The target is a DUF6884 domain-containing protein: MEIGLVSCTKSKRDAAASPRDLYDESAFFRKAREYAETHHDDWYILSAKHGLLDPDGPPIDPYDDTLSGAPVARKRDWAQHVATQLQEEHILDDAERLVFHAGRDYYDELIPILTDIDATITTDTPTDGLQFGETLAWYNEQL

The starting antibody Fv, numbered sequentially along each chain: VH: EVTLKESGPALVKPTQTLTLTCTFSGFSASGILFKVGWIRQPPGKALEWLANIWSEDIKVYNPSLKNRLTISKDTSKNQVVLTMTNMDPVDTATYYCARLGSRQRIVWGQGTMVTVSS VL: DIQMTQSPSSLSASVGDRVTITCLASEDISNRLAWYQQKPGKAPKLLIYAASVLKSGVPSRFSGSGSGTDYTLTISSLQPEDFATYYCQQSRNLPLTFGGGTKVEIK

The two are predicted to dock like this:
């Protein structure tokens, strides 16, 4: 299976919403969500506060937690938590490819942990090295 | 592999309370993807959603039946329980437990037929 | 509540026929639609999810199409094992709602 992983964003709705809708004010999130829903078998949200989220899960409150600019130790602890969630939910059991729609703050510590768990899973970061505007343009060409 | 099995009485008298238990395996009652629901089908009629329960005991009920329904889970037993009060012959149906997966991928139990009659 | 109107309610067809079943949502459901096959005495079986994605193991003669409010299930060449009742289901909003079903019978 090919699995999309889409990071949360700073822009959030003012009230509780489903995880897929909470970040709907972000152009990045809306484009990444659309890409994932049309290209991947499943997709999940990487939340700085909650770890792994089901896009169709129950409403959650807006929050300010972020991994942007966080110490490496915090990002690593967060990444271990997410990797544990992926294992416990059996998401990795059938995964062949993980596609990260996220910045380096979310995947830099996570990808090595996942590779150590199962070296047969490939990981992709299709917007790596792109600036914000280039990222949106990339999605526009894919959509 | 995900499996769900319904258990409960096959026959209930009018006005009695129905209690159905769903025993499941292949996923955790405490997991972040936990989402289980109940759906019924009267003989020869369409499917009708009854209730969902998520992780952290978040619950949603069909508005037309909400005053009669209670859904709960027992994490230690991997069970979800549906209670329906004041049963009537029109409530005769097959009752399904289901795991409500992402992207509409529902895994159904076998169903249990419940007949409501004197 | 999102109402799902399914048509026809029943049809008669021969083996080899192309069968088309439609499902109309009362508002946009953004492809959050599934198709199920149900045989008498059995639980529904998932055929198609996300409006057009065929579940693994389902024969390629089944296909789903549509967007917005209008969705279609097509069986390109009906087989004997396809005589069943078919349901659509939306998951855009709660409550989850189902179409009324389409019974496909042998002519």
């Amino acid at each position: 299976m090919e699995i999309g992983l889409v990071s949360c964003t700073k822009s959030k709705r003012d009230a509780a919403a489903s995880p897929r809708d909470l970040y709907d004010e972000s152009a990045f999130f809306r484009k990444a969500r659309e890409y994932a829903e049309t290209h991947h078998d499943d997709w999940y949200i990487l939340s700085a506060k909650h770890g792994l989220l089901d896009p169709d899960g129950p409403p959650i409150d807006p929050y300010d937690d972020t991994l942007s600019g966080a110490p490496v130790a915090r990002k690593r602890d967060w990444a271990q938590h997410v990797a544990t969630q992926l294992q416990e939910e059996h998401i990795l059991d059938d995964a062949e490819r993980l596609v990260f729609h996220a910045g380096r703050d979310y995947y830099d510590e996570l990808i090595p942990i996942l590779t150590d768990i199962d070296a047969t899973i490939t990981t992709d970061t299709p917007t790596d090295g792109l600036q914000f505007g280039e990222t949106l343009a990339w999605y526009n060409e894919q959509l | 592999e995900v499996t769900l099995k319904e258990s409960g009485p096959a026959l209930v008298k009018p006005t009695q309370t129905l209690t159905l238990t769903c025993t499941f395996s292949g996923f955790s009652a405490s997991g972040i993807l936990f989402k289980v629901g109940w759906i019924r089908q009267p003989p020869g009629k369409a499917l009708e959603w009854l209730a969902n329960i998520w992780s952290e005991d978040i619950k949603v009920y069909n508005p037309s039946l909400k005053n009669r329904l209670t859904i709960s889970k027992d994490t230690s037993k991997n069970q979800v329980v549906l209670t329906m009060t004041n049963m009537d012959p029109v409530d005769t149906a097959t009752y399904y437990c289901a795991r409500l997966g992402s992207r509409q991928r529902i895994v159904w139990g076998q169903g249990t037929m419940v007949t409501v009659s004197s | 509540d999102i109402q799902m109107t399914q048509s026809p309610s029943s049809l008669s067809a021969s083996v080899g026929d192309r069968v088309t079943i439609t499902c109309l949502a009362s508002e946009d459901i953004s492809n959050r639609l599934a198709w199920y096959q149900q045989k008498p005495g059995k639980a529904p079986k998932l055929l198609i999810y996300a409006a057009s994605v065929l579940k693994s193991g389902v024969p390629s003669r089944f296909s789903g199409s549509g967007s917005g409010t209008d969705y279609t299930l097509t069986i390109s060449s009906l087989q004997p094992e396809d005589f069943a009742t078919y349901y659509c289901q939306q998951s855009r909003n709660l409550p989850l709602t189902f179409g009324g079903g389409t019974k496909v019978e042998i002519k």

Every structure and every effect on binding described here is a computed prediction, not a measurement.

How should we characterise the effect of heavy-chain G31I, S102D and R105N? Predicted binding is impaired, so the starting design remains the incumbent, our best so far. Neither antibody can be placed reliably on the target, so contacts cannot tell us why.

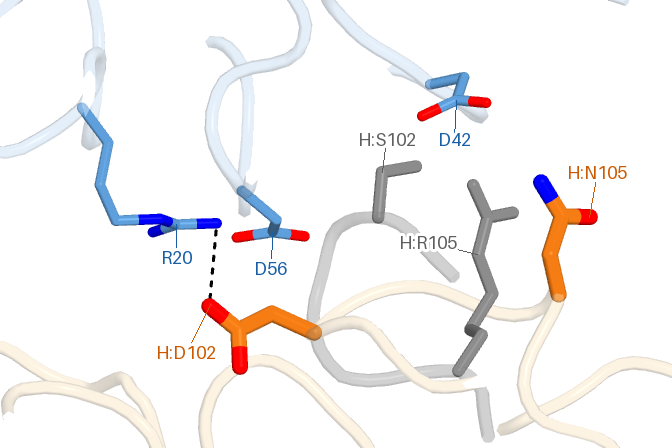
Heavy-chain S102D and R105N near target R20, D42 and D56 (blue), with the old binder overlaid on the new pose, old side chains gray and new ones orange. Only one of the repeated predictions is pictured each time, with dashes for its possible hydrogen bonds; the text follows the consensus of the predictions, so the two can differ.

Do heavy-chain I32P and S102T, with light-chain S30Y, weaken the interaction? Yes, the modelled interaction weakens, and we discard them. Again there is no dependable binding arrangement to interpret.

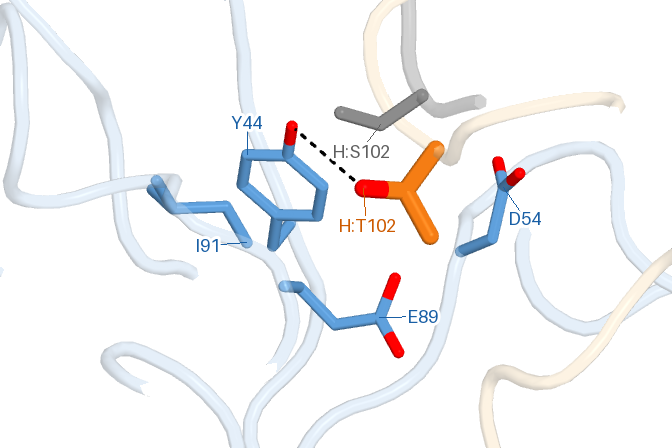
Heavy-chain S102T near target Y44, D54, E89 and I91, with the old binder overlaid on the new pose.

Where does a variant with heavy-chain K35Q and R103L and light-chain S91N rank? Far above the incumbent in predicted binding, and it takes over. A defined interface appears: heavy-chain Q35 hydrogen-bonds to the backbone of target D56, light-chain N91 grazes the same residue, and heavy-chain L103 finds no lasting partner. The neutral amide at position 35 may suit this loop, but no mutation can be credited alone.

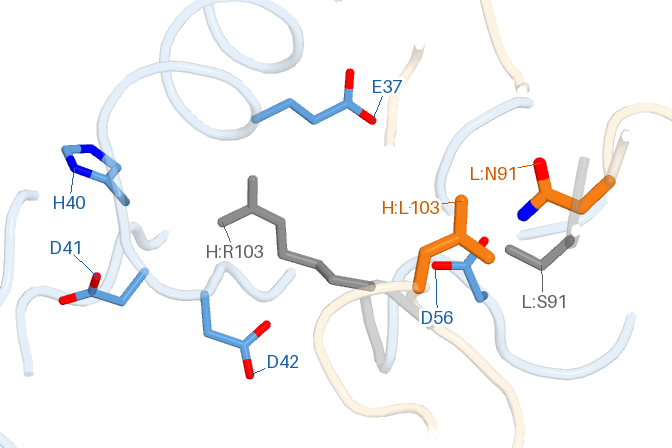
Heavy-chain R103L and light-chain S91N with target E37, H40, D41, D42 and D56.

Do heavy-chain L33Y and R105L, with light-chain N91D, sacrifice binding strength? Yes, predicted strength falls sharply, and the pose becomes uncertain. Heavy-chain L33 had nestled against target Y44, D54, E89 and I91, while heavy-chain R105 formed salt bridges with target D42 and D54. Tyrosine may be too bulky, leucine cannot pair with acids, and the new aspartate could repel target D56.

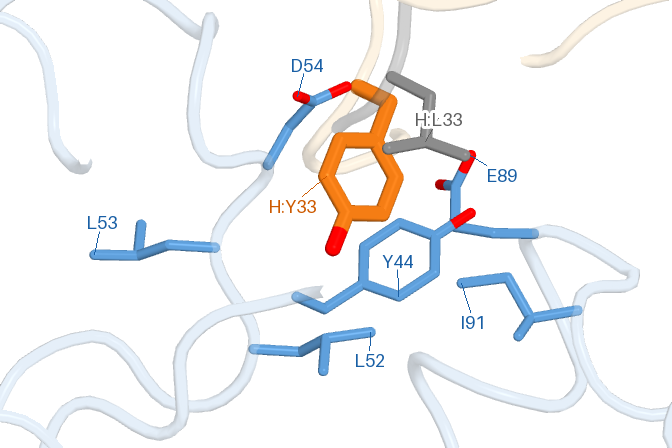
Heavy-chain L33Y among target Y44, L52, D54, E89 and I91.

What is the verdict on heavy-chain I32F, G101K and S102H? Strongly detrimental in the prediction, with no reliable placement left. In the incumbent, I32 rests on target L52 and E89, G101 skims target D56, and the S102 backbone hydrogen-bonds to that aspartate. All three replacements are larger, so crowding is plausible.

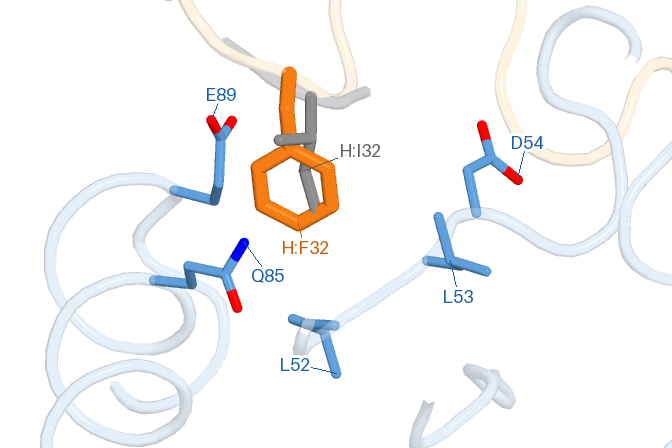
Heavy-chain I32F beside target L52, Q85 and E89.

What happens to binding with heavy-chain I32P, I58V and L103R? It is predicted to improve, and this variant becomes the incumbent. Where leucine had no stable contact, the restored R103 hydrogen-bonds to the backbones of target E37, H40 and D41, and through its own backbone to target D42. Arginine's several donors suit such a cluster of carbonyls. Heavy-chain P32 lies against target Q85 and E89, while V58 keeps isoleucine's contact with target P58.

The pose also shifts. Heavy-chain L33 takes over from position 32 both the contact with target L52 and the backbone bond to target E89. Heavy-chain Q104 loses a hydrogen bond to target D42, and heavy-chain R105 loses its bridges to target D42 and D54, so a net gain can include losses.

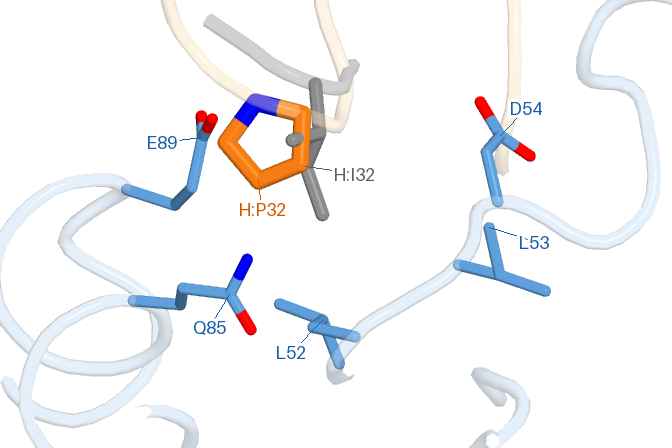
Heavy-chain I32P beside target L52, Q85 and E89.

Do heavy-chain Q35N, W54Y and G101R loosen the interaction? Yes, the computed interaction is much weaker. Tyrosine preserves tryptophan's contacts with target G57 and P58, asparagine still brushes target D54, and arginine gains a salt bridge to target E89. However, heavy-chain L33 leaves target I91, and heavy-chain S102 leaves target D42 and Y44. Added charge pairing apparently fails to repay the lost packing.

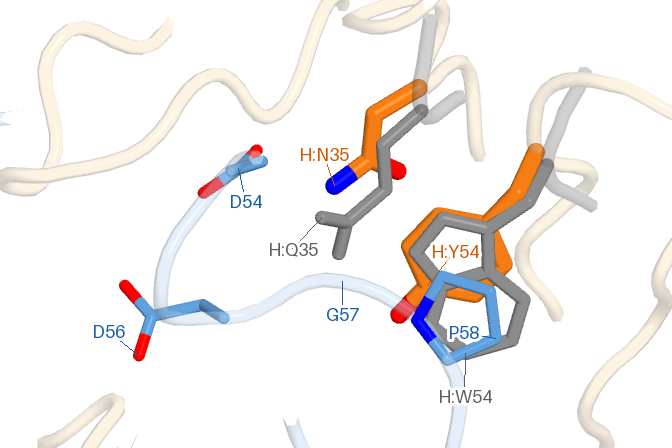
Heavy-chain W54Y and Q35N with target D54, D56, G57 and P58.

How does light-chain R32S, Y49I and R92L compare with the incumbent? This variant ranks far below it in predicted binding. Both arginines had formed salt bridges with target D21, and the framework tyrosine had hydrogen-bonded to target D56. None of the replacements holds a contact. Those polar links seem to outweigh any relief from removing a positive charge beside target R20.

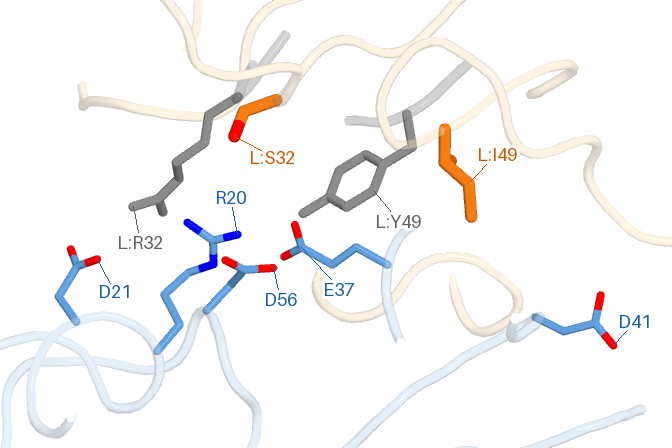
Light-chain R32S and Y49I with target R20, D21 and D56.

Is strength given up with heavy-chain G101D, S102F and R103G? Yes, a great deal by prediction, and no clear pose survives. Glycine removes the side chain that bonded to the target backbone, aspartate brings negative charge near target D54 and D56, and phenylalanine may not fit where serine met target D42 and Y44.

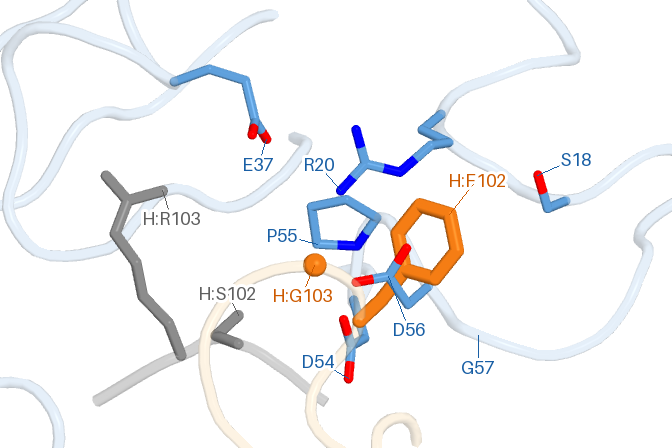
Heavy-chain S102F and R103G overlaid on the earlier pose, near target R20, E37, D54 and D56.

How do we judge heavy-chain G101E, S102M and R105K? Highly detrimental to modelled binding. In a different pose, methionine touches more of the target than serine did, and glutamate hydrogen-bonds to target H90. Yet that glutamate sits near the like charge of target E89, and lysine loses the salt bridge and hydrogen bond that heavy-chain R105 makes to E89 in the incumbent. These costs probably dominate.

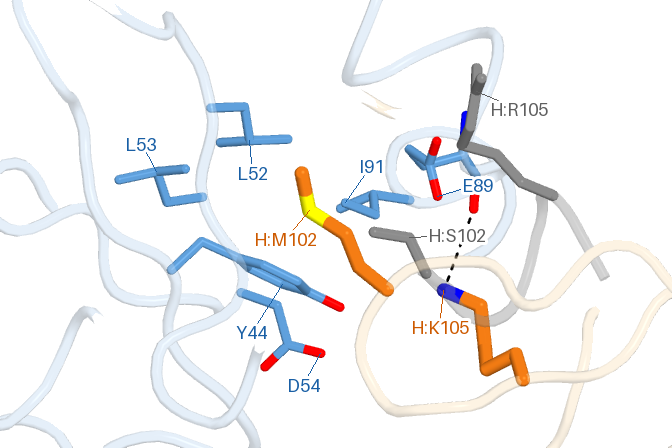
Heavy-chain S102M and R105K near target Y44, L52, D54 and E89, with the old binder overlaid on the new pose.

What outcome follows from heavy-chain W54E, R103K and Q104H? Severely impaired predicted binding, without a trustworthy pose. Glutamate removes the ring covering target G57 and P58, and lysine keeps arginine's charge but not its branched donor group. Histidine may also disturb glutamine's fit against target M1, D41 and D42.

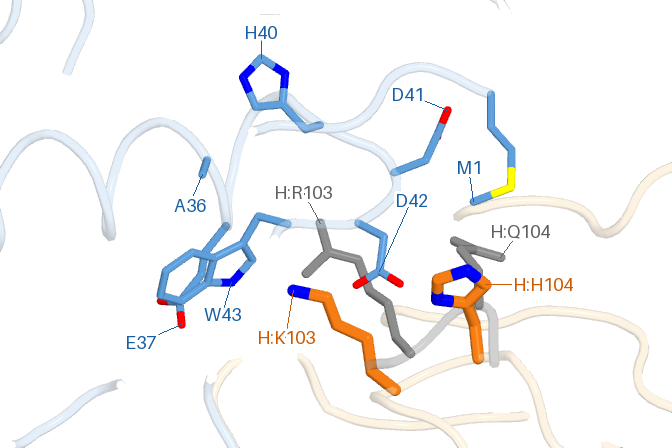
Heavy-chain Q104H and R103K with target M1, E37, H40, D41 and D42.

Is the interaction weakened by heavy-chain W54R, V58L and R103K? Yes, it is expected to weaken greatly, and placement is again unresolved. Both side chains resting on target P58 change. Either charge at position 54 has now fared badly, but both trials include R103K, so we cannot single out the missing tryptophan.

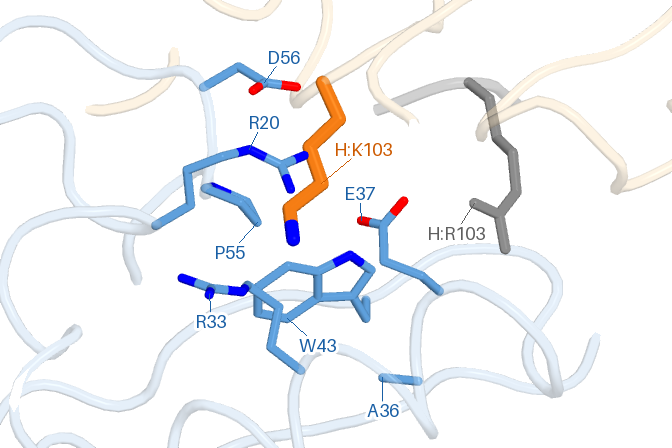
Heavy-chain R103K overlaid on the earlier pose, near target A36, E37, W43 and D56.

Where should we place heavy-chain L33T and S102P with light-chain R92T? Far below the incumbent in computed binding. Heavy-chain T33 hydrogen-bonds to target E89 but lacks leucine's hydrophobic contacts with target L52 and I91, and light-chain T92 drops the bridge to target D21. Proline retains serine's packing, although neighbouring heavy-chain R103 and Q104 lose contacts, perhaps because the loop is constrained.

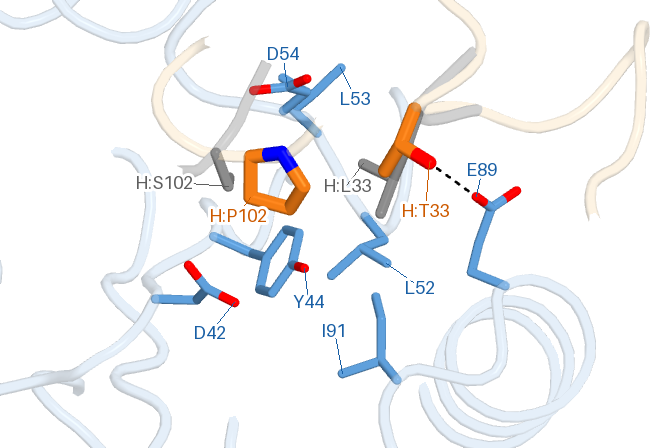
Heavy-chain L33T and S102P with target D42, Y44, L52, E89 and I91.

Do heavy-chain S102D and R105K, with light-chain R32K, cost binding strength? Yes, the predicted loss is large, and the antibody has no settled position. Aspartate would face target D42, inviting repulsion. The lysines conserve charge but may not reproduce the arginines' geometry at target E89 and D21.

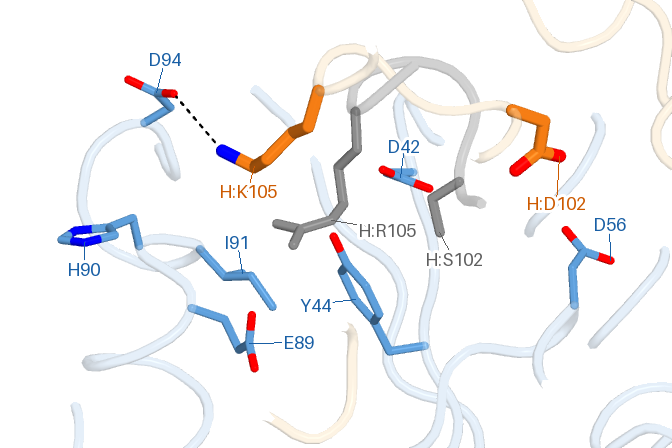
Heavy-chain R105K and S102D with target D42, Y44, D56 and E89.

What is our verdict on heavy-chain L33R and E56V with light-chain S56H? Very detrimental, the prediction says. As the pose shifts, arginine trades leucine's hydrophobic patch for salt bridges with target D42, D54 and D56, and approaches the positive target R20. Histidine loses serine's hydrogen bond to target D41, while valine, like glutamate, only grazes target P58. Heavy-chain P32 and S102 also lose packing, which the new bridges seemingly cannot offset.

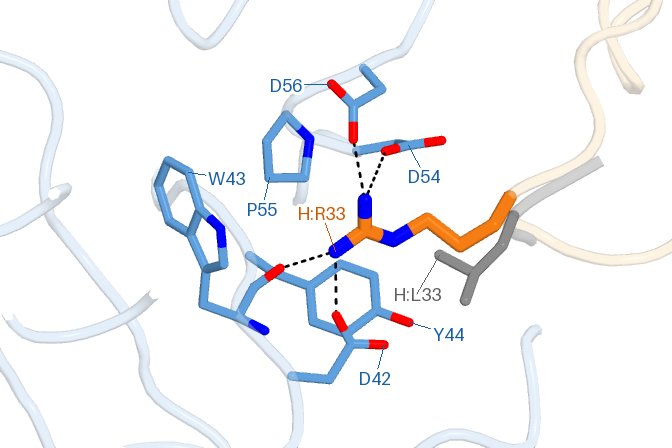
Heavy-chain L33R near target D42, W43, D54 and D56, with the old binder overlaid on the new pose.

How does binding respond to heavy-chain R103N with light-chain Y49H and S56Y? It is predicted to be essentially unchanged, and the incumbent stays. Asparagine gives up arginine's hydrogen bonds but leans on target D42. Histidine bonds to the backbone of target D41 instead of to D56, and the new tyrosine meets target M1 in place of serine's bond to D41. Heavy-chain S102 picks up a hydrogen bond to target D56, while some packing is lost elsewhere. Gains and losses appear to balance, so R103 is replaceable in this setting.

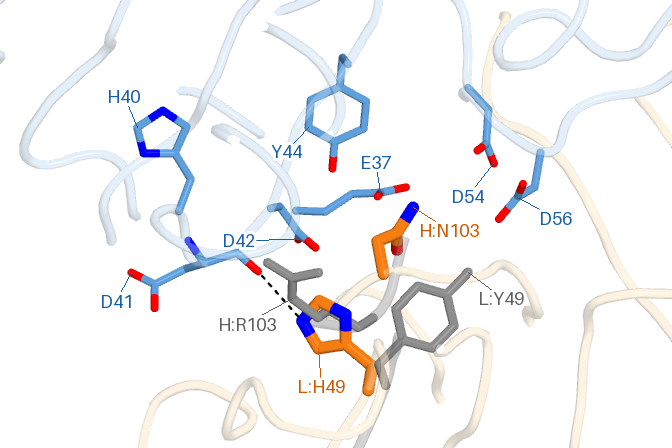
Heavy-chain R103N and light-chain Y49H with target E37, H40, D41, D42 and D56.

The best design overall comes from the sixth trial and carries heavy-chain I32P, K35Q and I58V with light-chain S91N. Its predicted binding is far better than the starting design's, with a confidently modelled interface: VH: EVTLKESGPALVKPTQTLTLTCTFSGFSASGPLFQVGWIRQPPGKALEWLANIWSEDVKVYNPSLKNRLTISKDTSKNQVVLTMTNMDPVDTATYYCARLGSRQRIVWGQGTMVTVSS VL: DIQMTQSPSSLSASVGDRVTITCLASEDISNRLAWYQQKPGKAPKLLIYAASVLKSGVPSRFSGSGSGTDYTLTISSLQPEDFATYYCQQNRNLPLTFGGGTKVEIK

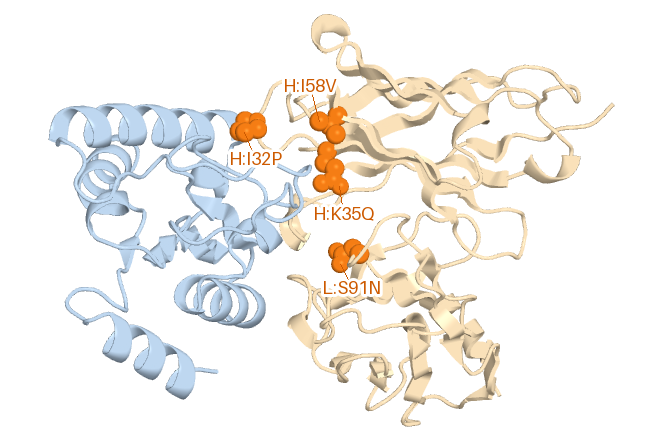
The whole final complex, with the target pale blue, the binder pale orange and side chains that differ from the start as orange spheres.

What, then, does this target want? Because mutations came in groups, preferences at single positions remain inferences. The predictions favor hydrophobic packing: heavy-chain L33 against target Y44, L52 and I91, with heavy-chain P32 alongside, and heavy-chain W54 and V58 over target P58. They also favor small residues at heavy-chain 101 and 102, and the neutral amides of heavy-chain Q35 and light-chain N91.

Around that packing, they favor arginines facing acids, with heavy-chain R105 at target E89 and light-chain R32 and R92 at target D21. Hydrogen bonds complete the interface, from heavy-chain R103 and Q104 to the target's E37 to D42 stretch, and from light-chain Y49 and S56 to target D56 and D41, though this network allows some exchange. They disfavor bulky or acidic residues at heavy-chain 101 and 102, lysine as a stand-in for arginine, and new salt bridges bought at the expense of packing.